# Antibody Fv variants against a Cellvibrio regulator of ribonuclease activity B

An aspartate on a β-strand marked the centre of the site, with glycines and aromatic residues beside it and a run of acidic side chains beyond. It belonged to the target, a regulator of ribonuclease activity B domain-containing protein from Cellvibrio. All structures and changes in binding described here were computed, and none was measured at the bench.

Target sequence: MEFPNDDDGGLLQMLHEHGIDLTAPMDLEFGVHCPDEATALQIETALQAAGYKAHALYDEGDLEEGEVMTAENEESWPFWAVVVFINMVPEYHEIQRIQAHLNELAGPLGGKSDGWGAVIE

Starting Fv: VH: QVQLVQSGAEVKKPGASVKVSCKAFGYTSTKLIIHWVRQAPGQGLEWVGWISILSGNTRYAQKFQGRVTMTRDTSISTAYMELSRLRSDDTAVYYCARPPIPWELRGRFYWGQGTMVTVSS VL: DIQMTQSPSSVSASVGDRVTIACQASQSIRKRLNWYQQRPGKAPQLLIYKASKLHSGVPSRFSGSGSGTDFTLTINSLQPEDFATYYCQQFWSPIWTFGGGTKLEIK

Predicted complex (target, then binder):
């Protein structure tokens, strides 16, 4: 199988090379970044209303005590998210559609799709 | 379980450079951070730095500033660590590792298998 | 950087013994401390996440405790496979630091 040369296609290519049967359903996780707790809860509700199995999560980040948020330490900032669980055939266009749909639902509330993945056993 | 796969062993002469790769499986995210840690024979673990796969942002341990360069290729979800002006005391196993992604419900710290770099005349 | 002081540096023990390994941080890291087991020639393997959470597949004879600056790894009823080197690691800071290691040897 050949996959598009982008982040989603690259992940599918790696799953294929790992021996995963991409024609069978598998459990996927999709992430949505949220700006704060209230927004995460609103997005969780909106995604659930659209039929997604969604859960809001909080990550307090990794900033040191007394450290302030700067562009240099952005990867350590606190992070609010909603995780979406989908059992599906991991087909490229459907994965793209789901991410776009998550952005459509979360975008007006300030959220943004933050990728997807699966645990490889 | 395979989450991080590193390139093979390297033998180098003093003064040369080495570039080690680390391929991350299973997820894409702005929070996919690859850390590099080394271990000289009979010694403890020493942090070298980190790189964000998507943003390309880096942070290096002060000891390695000016000699280490970390890069990535997002299309194959791969991080690279290049160490220049090698010395015999750079002989070590170089590991990549990643913390859990904040929305990864069953997330954990993953380590690559290690890449032995031997620097000898 | 956050200094991690691990003690003892080595310990001799027999199968069935209880062993306690200590790790002290130079400032509060709350519970953002991991414990690793490393066998010779292998990558470190996570044992304990966030001070006290047992990693999947790790036997219940392992336990972790502590918060702030003082942390303990306890191994109850040592088994032959437990003779290895153990490291603590803080991840409160994006700059990871590790304890110096504790080599657990057969008496």
């Amino acid at each position: 199988m050949e996959f598009p040369n982008d982040d989603d296609g690259g992940l599918l290519q790696m799953l294929h090379e790992h021996g995963i049967d991409l024609t069978a359903p598998m459990d996927l996780e999709f992430g949505v970044h949220c700006p704060d707790e209230a927004t995460a809860l609103q997005i969780e509700t909106a995604l659930q209303a659209a039929g997604y199995k969604a859960h809001a999560l909080y990550d307090e980040g990794d900033l040191e005590e007394g450290e302030v948020m700067t562009a240099e330490n952005e990867e350590s900032w606190p992070f609010w998210a909603v995780v979406v669980f989908i059992n599906m055939v991991p087909e490229y266009h459907e994965i793209q559609r789901i991410q776009a749909h998550l952005n459509e639902l979360a975008g007006p509330l300030g959220g943004k799709s933050d990728g997807w993945g699966a645990v490889i056993e | 379980q395979v989450q991080l796969v590193q390139s093979g062993a390297e033998v180098k002469k003093p003064g040369a450079s080495v570039k080690v790769s680390c391929k991350a499986f299973g997820y894409t995210s702005t929070k996919l951070i690859i850390h590099w840690v080394r271990q000289a024979p009979g010694q403890g673990l020493e942090w070298v730095g980190w790189i964000s796969i998507l943003s390309g942002n880096t942070r290096y341990a002060q000891k390695f500033q000016g000699r280490v360069t970390m890069t990535r290729d997002t299309s194959i979800s791969t991080a690279y660590m290049e160490l220049s002006r090698l010395r015999s005391d750079d002989t070590a196993v170089y590991y990549c590792a990643r913390p859990p992604i904040p929305w990864e419900l069953r997330g954990r710290f993953y380590w690559g298998q290690g890449t032995m770099v031997t620097v000898s005349s | 950087d956050i200094q991690m002081t691990q003690s003892p540096s080595s310990v001799s023990a027999s199968v069935g013994d209880r062993v306690t390994i200590a790790c002290q941080a130079s400032q509060s890291i709350r519970k953002r401390l991991n414990w690793y087991q490393q066998r010779p020639g292998k990558a470190p393997q996570l044992l304990i996440y966030k001070a006290s959470k047992l990693h999947s597949g790790v036997p219940s004879r392992f336990s972790g405790s502590g918060s702030g600056t003082d942390f303990t790894l306890t191994i109850n009823s040592l088994q032959p496979e437990d003779f290895a080197t153990y490291y603590c690691q803080q991840f409160w800071s994006p700059i990871w630091t590790f304890g110096g290691g504790t080599k657990l040897e057969i008496k």

Numbering is sequential along each chain and follows no antibody scheme. Binder residues are labelled VH or VL, and unlabelled residues are the target's.

In the starting model, CDR-H1 ran along the target from Asp114 to Ala118, while VH Trp103 in CDR-H3 lay against the sheet. CDR-H2 met Glu75, and VL reached the acidic segment from Glu60 to Glu64. Each variant was built on the working design, meaning the best one up to that point, and compared with it.

## 1. VH p.Trp103His and VL p.Arg32Gln

With VH p.Trp103His and VL p.Arg32Gln together, predicted affinity was lower. VH Trp103 had covered Glu29, Phe30, Gly31, Phe79, Val83, Gly115 and Trp116 and hydrogen-bonded to Asp114. VL Arg32, in CDR-L1, had formed salt bridges with Glu60 and Asp62.

The variant could not be placed reliably, so its contacts were unknown. Histidine offers a smaller ring and glutamine no charge, and either loss could have mattered. Neither replacement was kept.

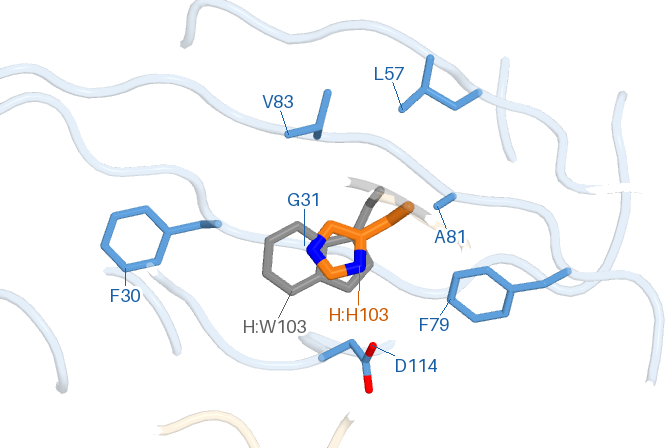
VH p.Trp103His is overlaid on the earlier pose, with the old side chain in gray, the new one in orange and target residues, including Phe30, Phe79 and Asp114, in blue. Here and below, any dashes link polar atoms that lie close in one sampled model; only those that persist from model to model count as bonds in the text.

## 2. VH p.Trp103Gln

The calculation disfavored VH p.Trp103Gln on its own. Again no dependable binding mode emerged. Glycines such as Gly31 and Gly115 leave room for a broad, flat ring to lie on a sheet, and glutamine, though able to donate a hydrogen bond, probably could not fill that space. The starting Fv remained the working design.

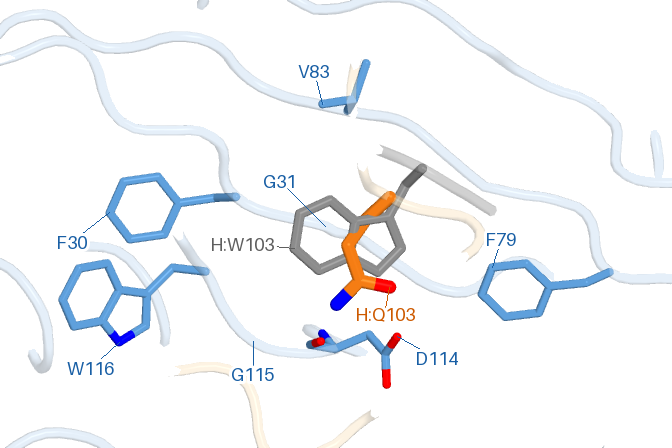
VH p.Trp103Gln is laid onto the earlier pose beside Gly31, Phe79, Asp114 and Gly115.

## 3. VH p.Ser55Asp

Predicted affinity was much higher with VH p.Ser55Asp, in CDR-H2. The serine had hydrogen-bonded to Glu75, whereas the aspartate made no lasting contact with the target. Elsewhere, VH Trp103 gained packing against Asp114, and VH Phe25 lost its contact with Ile120.

These small changes did not explain so large a gain, particularly from an acid added near an acidic surface. The replacement entered the working design.

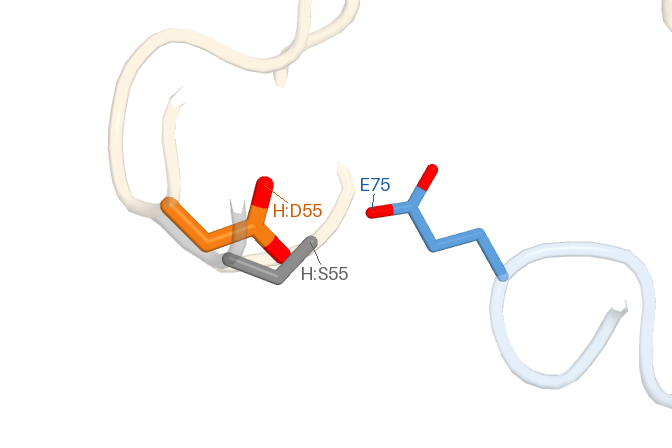
VH p.Ser55Asp is shown with Glu75.

## 4. VH p.Pro102Trp and VL p.Pro94Lys

The pairing of VH p.Pro102Trp with VL p.Pro94Lys was expected to hurt binding. In CDR-H3, the proline had rested on Phe79. The tryptophan kept that contact, added His33 and Ala81, and hydrogen-bonded to Asp114, while neighbouring VH Trp103 lost its own bond to that aspartate. In CDR-L3, the lysine only grazed Glu75, where the proline had made no stable contact.

Competition between the two tryptophans for Asp114 was a plausible cost, although the effects of the replacements could not be separated. The pair was set aside.

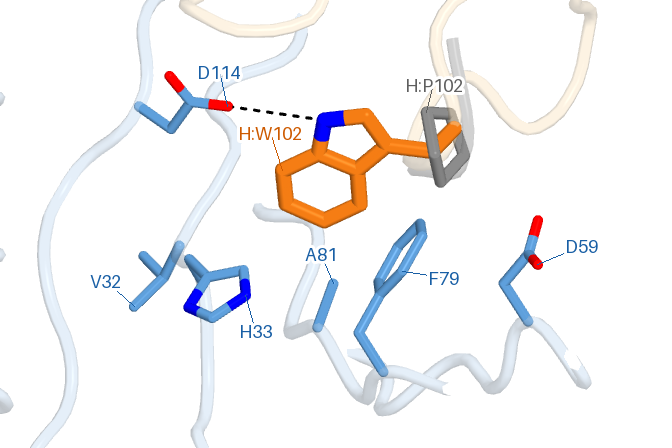
VH p.Pro102Trp appears with His33, Phe79, Ala81 and Asp114.

## 5. VL p.Arg30Asn

VL p.Arg30Asn, in CDR-L1, lowered predicted affinity sharply. The arginine had held no consistent contact, and the variant gave no trustworthy pose, so direct contacts offered no explanation. The positive charge may have helped draw the loop toward the acidic segment around Glu60. The arginine stayed.

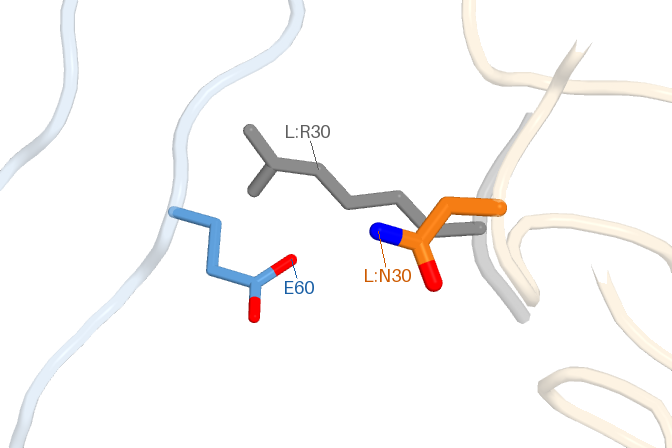
VL p.Arg30Asn is superimposed on the earlier pose, with Glu60 drawn.

## 6. VH p.Ile33Val

The calculation was essentially indifferent to VH p.Ile33Val. This CDR-H1 isoleucine had touched Glu75 in the starting model but no longer engaged the target steadily, and neither did the valine. Removing one carbon there apparently mattered little, and the working design kept isoleucine.

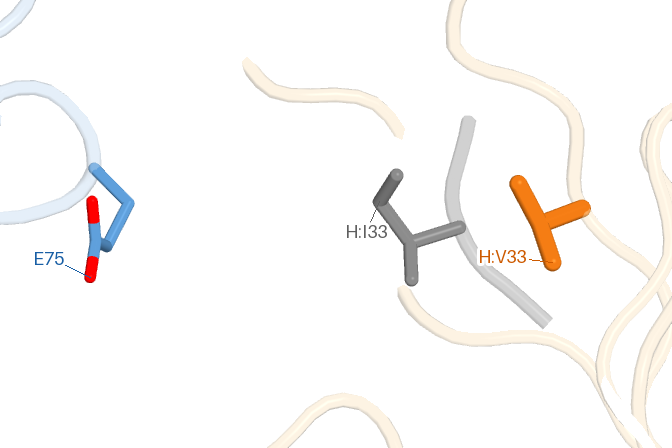
VH p.Ile33Val is drawn with Glu75.

## 7. VH p.Leu54Ile and VL p.Pro94Lys

Combining VH p.Leu54Ile with VL p.Pro94Lys was favored by the calculation. The CDR-H2 isoleucine lay against Asp7, as the leucine had. Unlike the proline before it, VL Lys94 engaged the target, forming a main-chain hydrogen bond with Glu72, packing against Glu74 and Glu75, and making a salt bridge with Glu74. VH Lys31 also gained a salt bridge to Glu74.

The contacts pointed toward the lysine, which supplies both a positive charge and the backbone NH that proline lacks. However, it was never tested alone and had also been part of the disfavored variant 4, so the credit belonged to the pair. Both were carried forward.

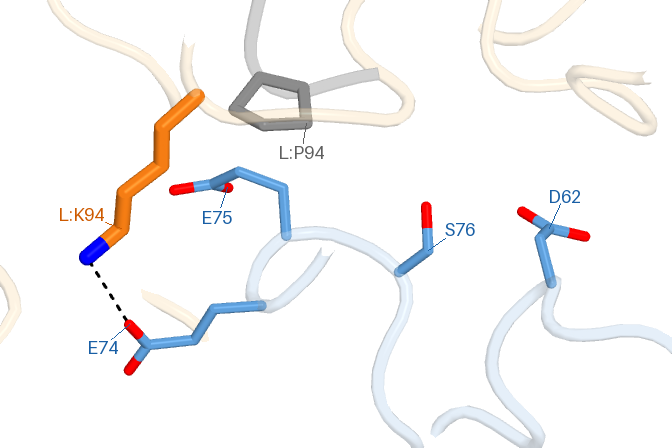
VL p.Pro94Lys is shown with Asp62, Glu74, Glu75 and Ser76.

## 8. VH p.Tyr27Trp

VH p.Tyr27Trp was strongly disfavored by the calculation. The CDR-H1 tyrosine had touched Glu29 and Gly117 and hydrogen-bonded to Glu29. Tryptophan lost that bond and spread onto Phe30, Gly115 and Trp116. Meanwhile, VH Trp103 lost its packing with Glu29 and Phe30 and its bond to the Asp114 backbone.

The larger ring seemed to intrude on surface that VH Trp103 already used, so its wider footprint came at a neighbour's expense. Tyrosine was retained.

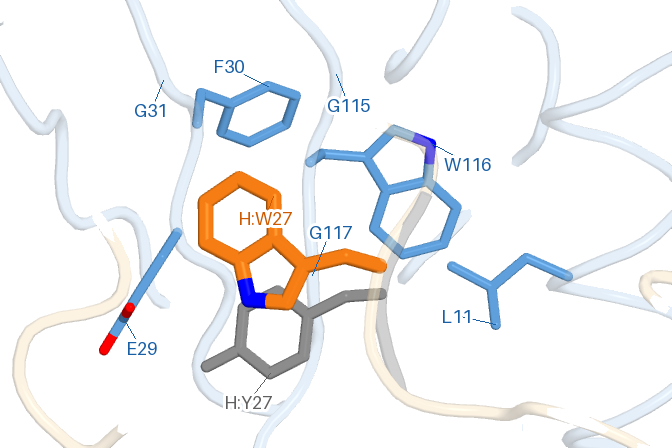
VH p.Tyr27Trp appears among Glu29, Phe30, Gly115, Trp116 and Gly117.

## 9. VL p.Trp92Lys

Predicted affinity rose with VL p.Trp92Lys, in CDR-L3. The lysine preserved the tryptophan's hydrogen bonds to Ser76 and the Asp62 backbone, along with its packing against Leu63 and Ser76. It gave up contact with Asn73 and added a salt bridge to Glu67. VH Ser29 also gained a bond to the Asp114 backbone.

Lysine's long aliphatic stem probably supplied enough packing, while its charged tip suited the acidic loop better than an indole. It joined the working design.

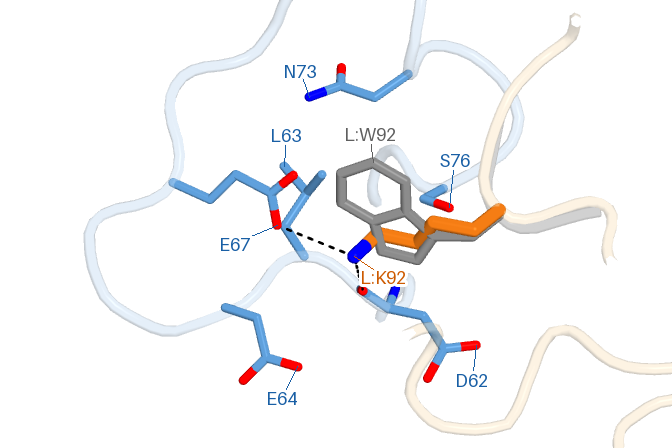
VL p.Trp92Lys is drawn with Asp62, Leu63, Glu67, Asn73 and Ser76.

## 10. VH p.Thr28Ile and VL p.Ser28Lys

Together, VH p.Thr28Ile and VL p.Ser28Lys were expected to hurt binding badly. VH Thr28 had sat against Leu11 and Trp116, its backbone paired with that of Trp116. The isoleucine reached Leu11, Met14, Leu15 and Ile120, and the pose shifted so that its backbone paired with Ala118. Framework residues VH Lys23 and VH Phe25 left Met14, and the former lost its salt bridge to Glu17.

In CDR-L1, the lysine still touched Glu64 but lacked the serine's hydrogen bond to it. The slip of CDR-H1 looked the likelier cause, though this pair alone could not establish that. Both were dropped.

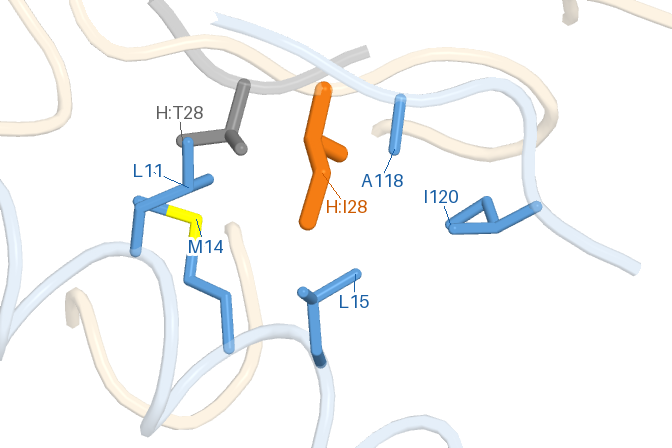
VH p.Thr28Ile is shown with Leu11, Met14, Leu15, Ala118 and Ile120, the old binder laid onto the new pose.

## 11. VH p.Thr28Gly

VH p.Thr28Gly gave a lower predicted affinity. Glycine only brushed Leu11 and Trp116, where threonine had packed. VH Ser29 lost its bond to the Asp114 backbone, and framework VH Ser75 came away from Asn5. Removing the side chain probably cost packing and loosened the loop as well, so threonine stayed.

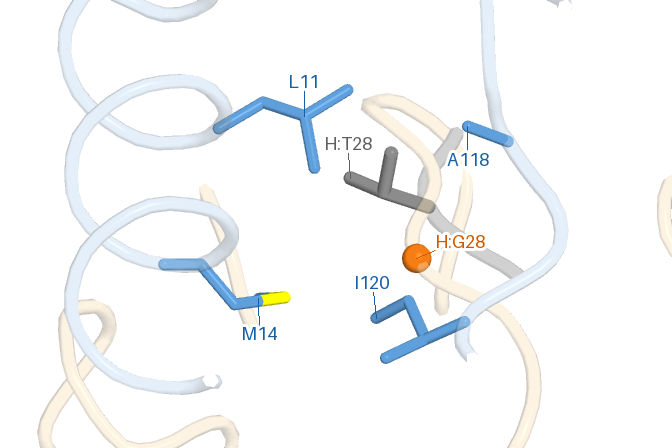
VH p.Thr28Gly appears with Leu11, Met14, Ala118 and Ile120, the old binder overlaid on the new pose.

## 12. VH p.Thr28Ile

Taken alone, VH p.Thr28Ile left predicted affinity far lower. The shift seen in variant 10 recurred: backbone pairing moved from Trp116 to Ala118, VH Gly26 paired with Ile120, and the framework contacts with Met14 and Glu17 disappeared.

This replacement was therefore sufficient to displace the modelled loop. The more hydrophobic side chain may have preferred the patch around Leu15 and Ile120, pulling CDR-H1 two residues along the target. It was not adopted.

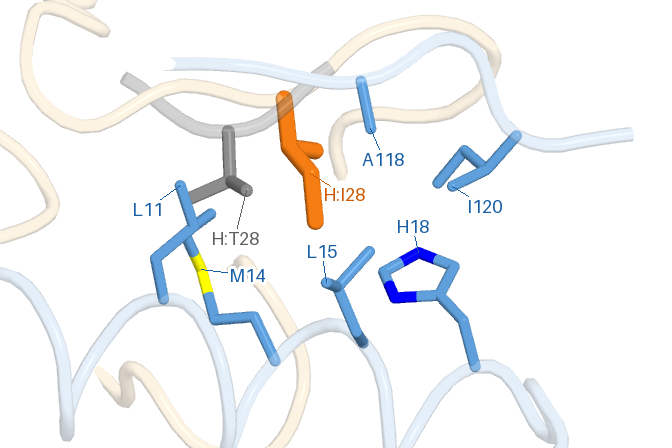
VH p.Thr28Ile is drawn with Leu11, Met14, Leu15, His18, Ala118 and Ile120, the old binder superimposed on the new pose.

## 13. VH p.Ser29Arg

A large fall in predicted affinity followed VH p.Ser29Arg. The CDR-H1 serine had hydrogen-bonded to both the side chain and the backbone of Asp114. Arginine instead formed a salt bridge with Asp7. VH Thr30 lost its backbone bond to Asp114, VH Tyr27 its packing with Glu29, and VH Ile54 its contact with Asp7.

Arginine was probably too long for this close-fitting polar position, and the new charge pair did not compensate. The working design kept serine.

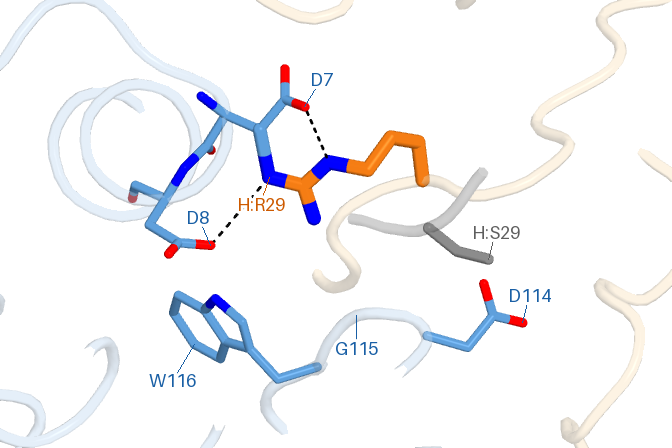
VH p.Ser29Arg is shown with Asp7, Asp8, Asp114 and Trp116.

## 14. VL p.Ser28Asp and VL p.Phe91Tyr

The calculation disfavored the combination of VL p.Ser28Asp and VL p.Phe91Tyr. The aspartate put a negative charge beside Glu64, where serine had made a hydrogen bond. In CDR-L3, tyrosine settled against Glu75, which phenylalanine had only skimmed, while adjacent VL Lys92 lost its packing with Leu63 and Ser76 and its bond to the Asp62 backbone.

Charge repulsion, disturbance of CDR-L3 or both could have been responsible. Neither replacement was kept.

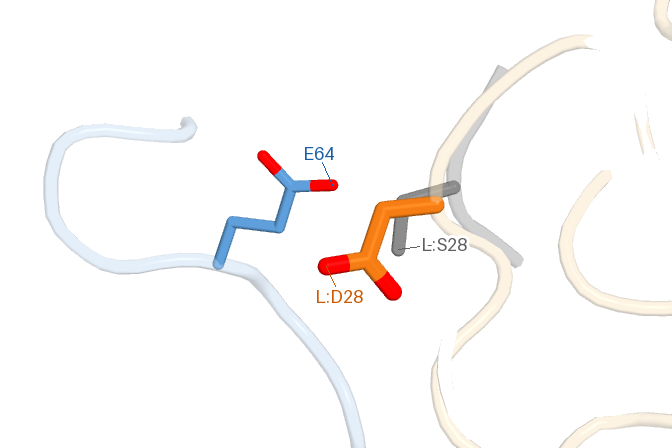
VL p.Ser28Asp appears beside Glu64.

## The final design and what the target favored

Variant 9 was the best design, with a predicted affinity far higher than that of the start. It carried VH p.Leu54Ile, VH p.Ser55Asp, VL p.Trp92Lys and VL p.Pro94Lys.

Final Fv: VH: QVQLVQSGAEVKKPGASVKVSCKAFGYTSTKLIIHWVRQAPGQGLEWVGWISIIDGNTRYAQKFQGRVTMTRDTSISTAYMELSRLRSDDTAVYYCARPPIPWELRGRFYWGQGTMVTVSS VL: DIQMTQSPSSVSASVGDRVTIACQASQSIRKRLNWYQQRPGKAPQLLIYKASKLHSGVPSRFSGSGSGTDFTLTINSLQPEDFATYYCQQFKSKIWTFGGGTKLEIK

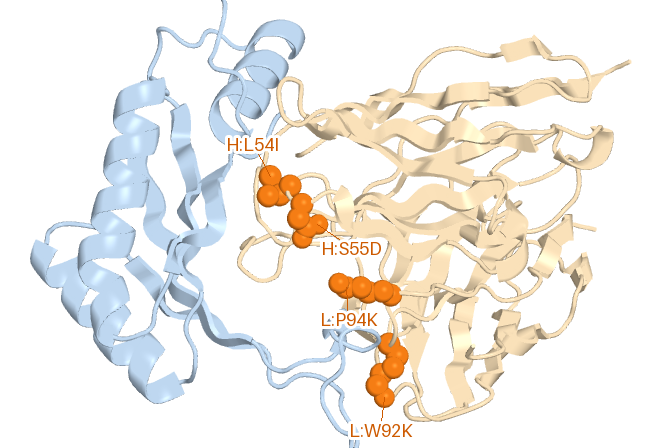
The whole final complex is shown with the target in pale blue, the binder in pale orange and the side chains that differ from the start as orange spheres.

At the centre of the site, the predictions favored a broad aromatic ring, VH Trp103, lying over Gly31 and Gly115 and bonded to Asp114. Beside it, they favored CDR-H1 held in register with the target strand: VH Tyr27 bonded to Glu29, VH Thr28 paired with Trp116, and the small hydroxyl side chains of VH Ser29 and VH Thr30 met Asp114.

Along the acidic stretch from Asp59 to Glu75, they favored long, positive side chains. VL Lys92 was the clearest case, while the evidence for VL Lys94 and VL Arg32 came only from paired replacements. Arginine was also strongly preferred to asparagine at VL position 30, and it contacted this stretch in the final model. Charge was no universal guide, since VH Asp55 was strongly favored for reasons the contacts did not reveal.

The calculations argued against shrinking VH Trp103 or crowding it with another tryptophan, against removing or enlarging the side chain of VH Thr28, and against a long residue in place of VH Ser29. Less certainly, they disfavored an acid next to Glu64. New contacts did not raise predicted affinity when they came at the expense of the CDR-H1 backbone pairing or the hydrogen bonds around Asp114.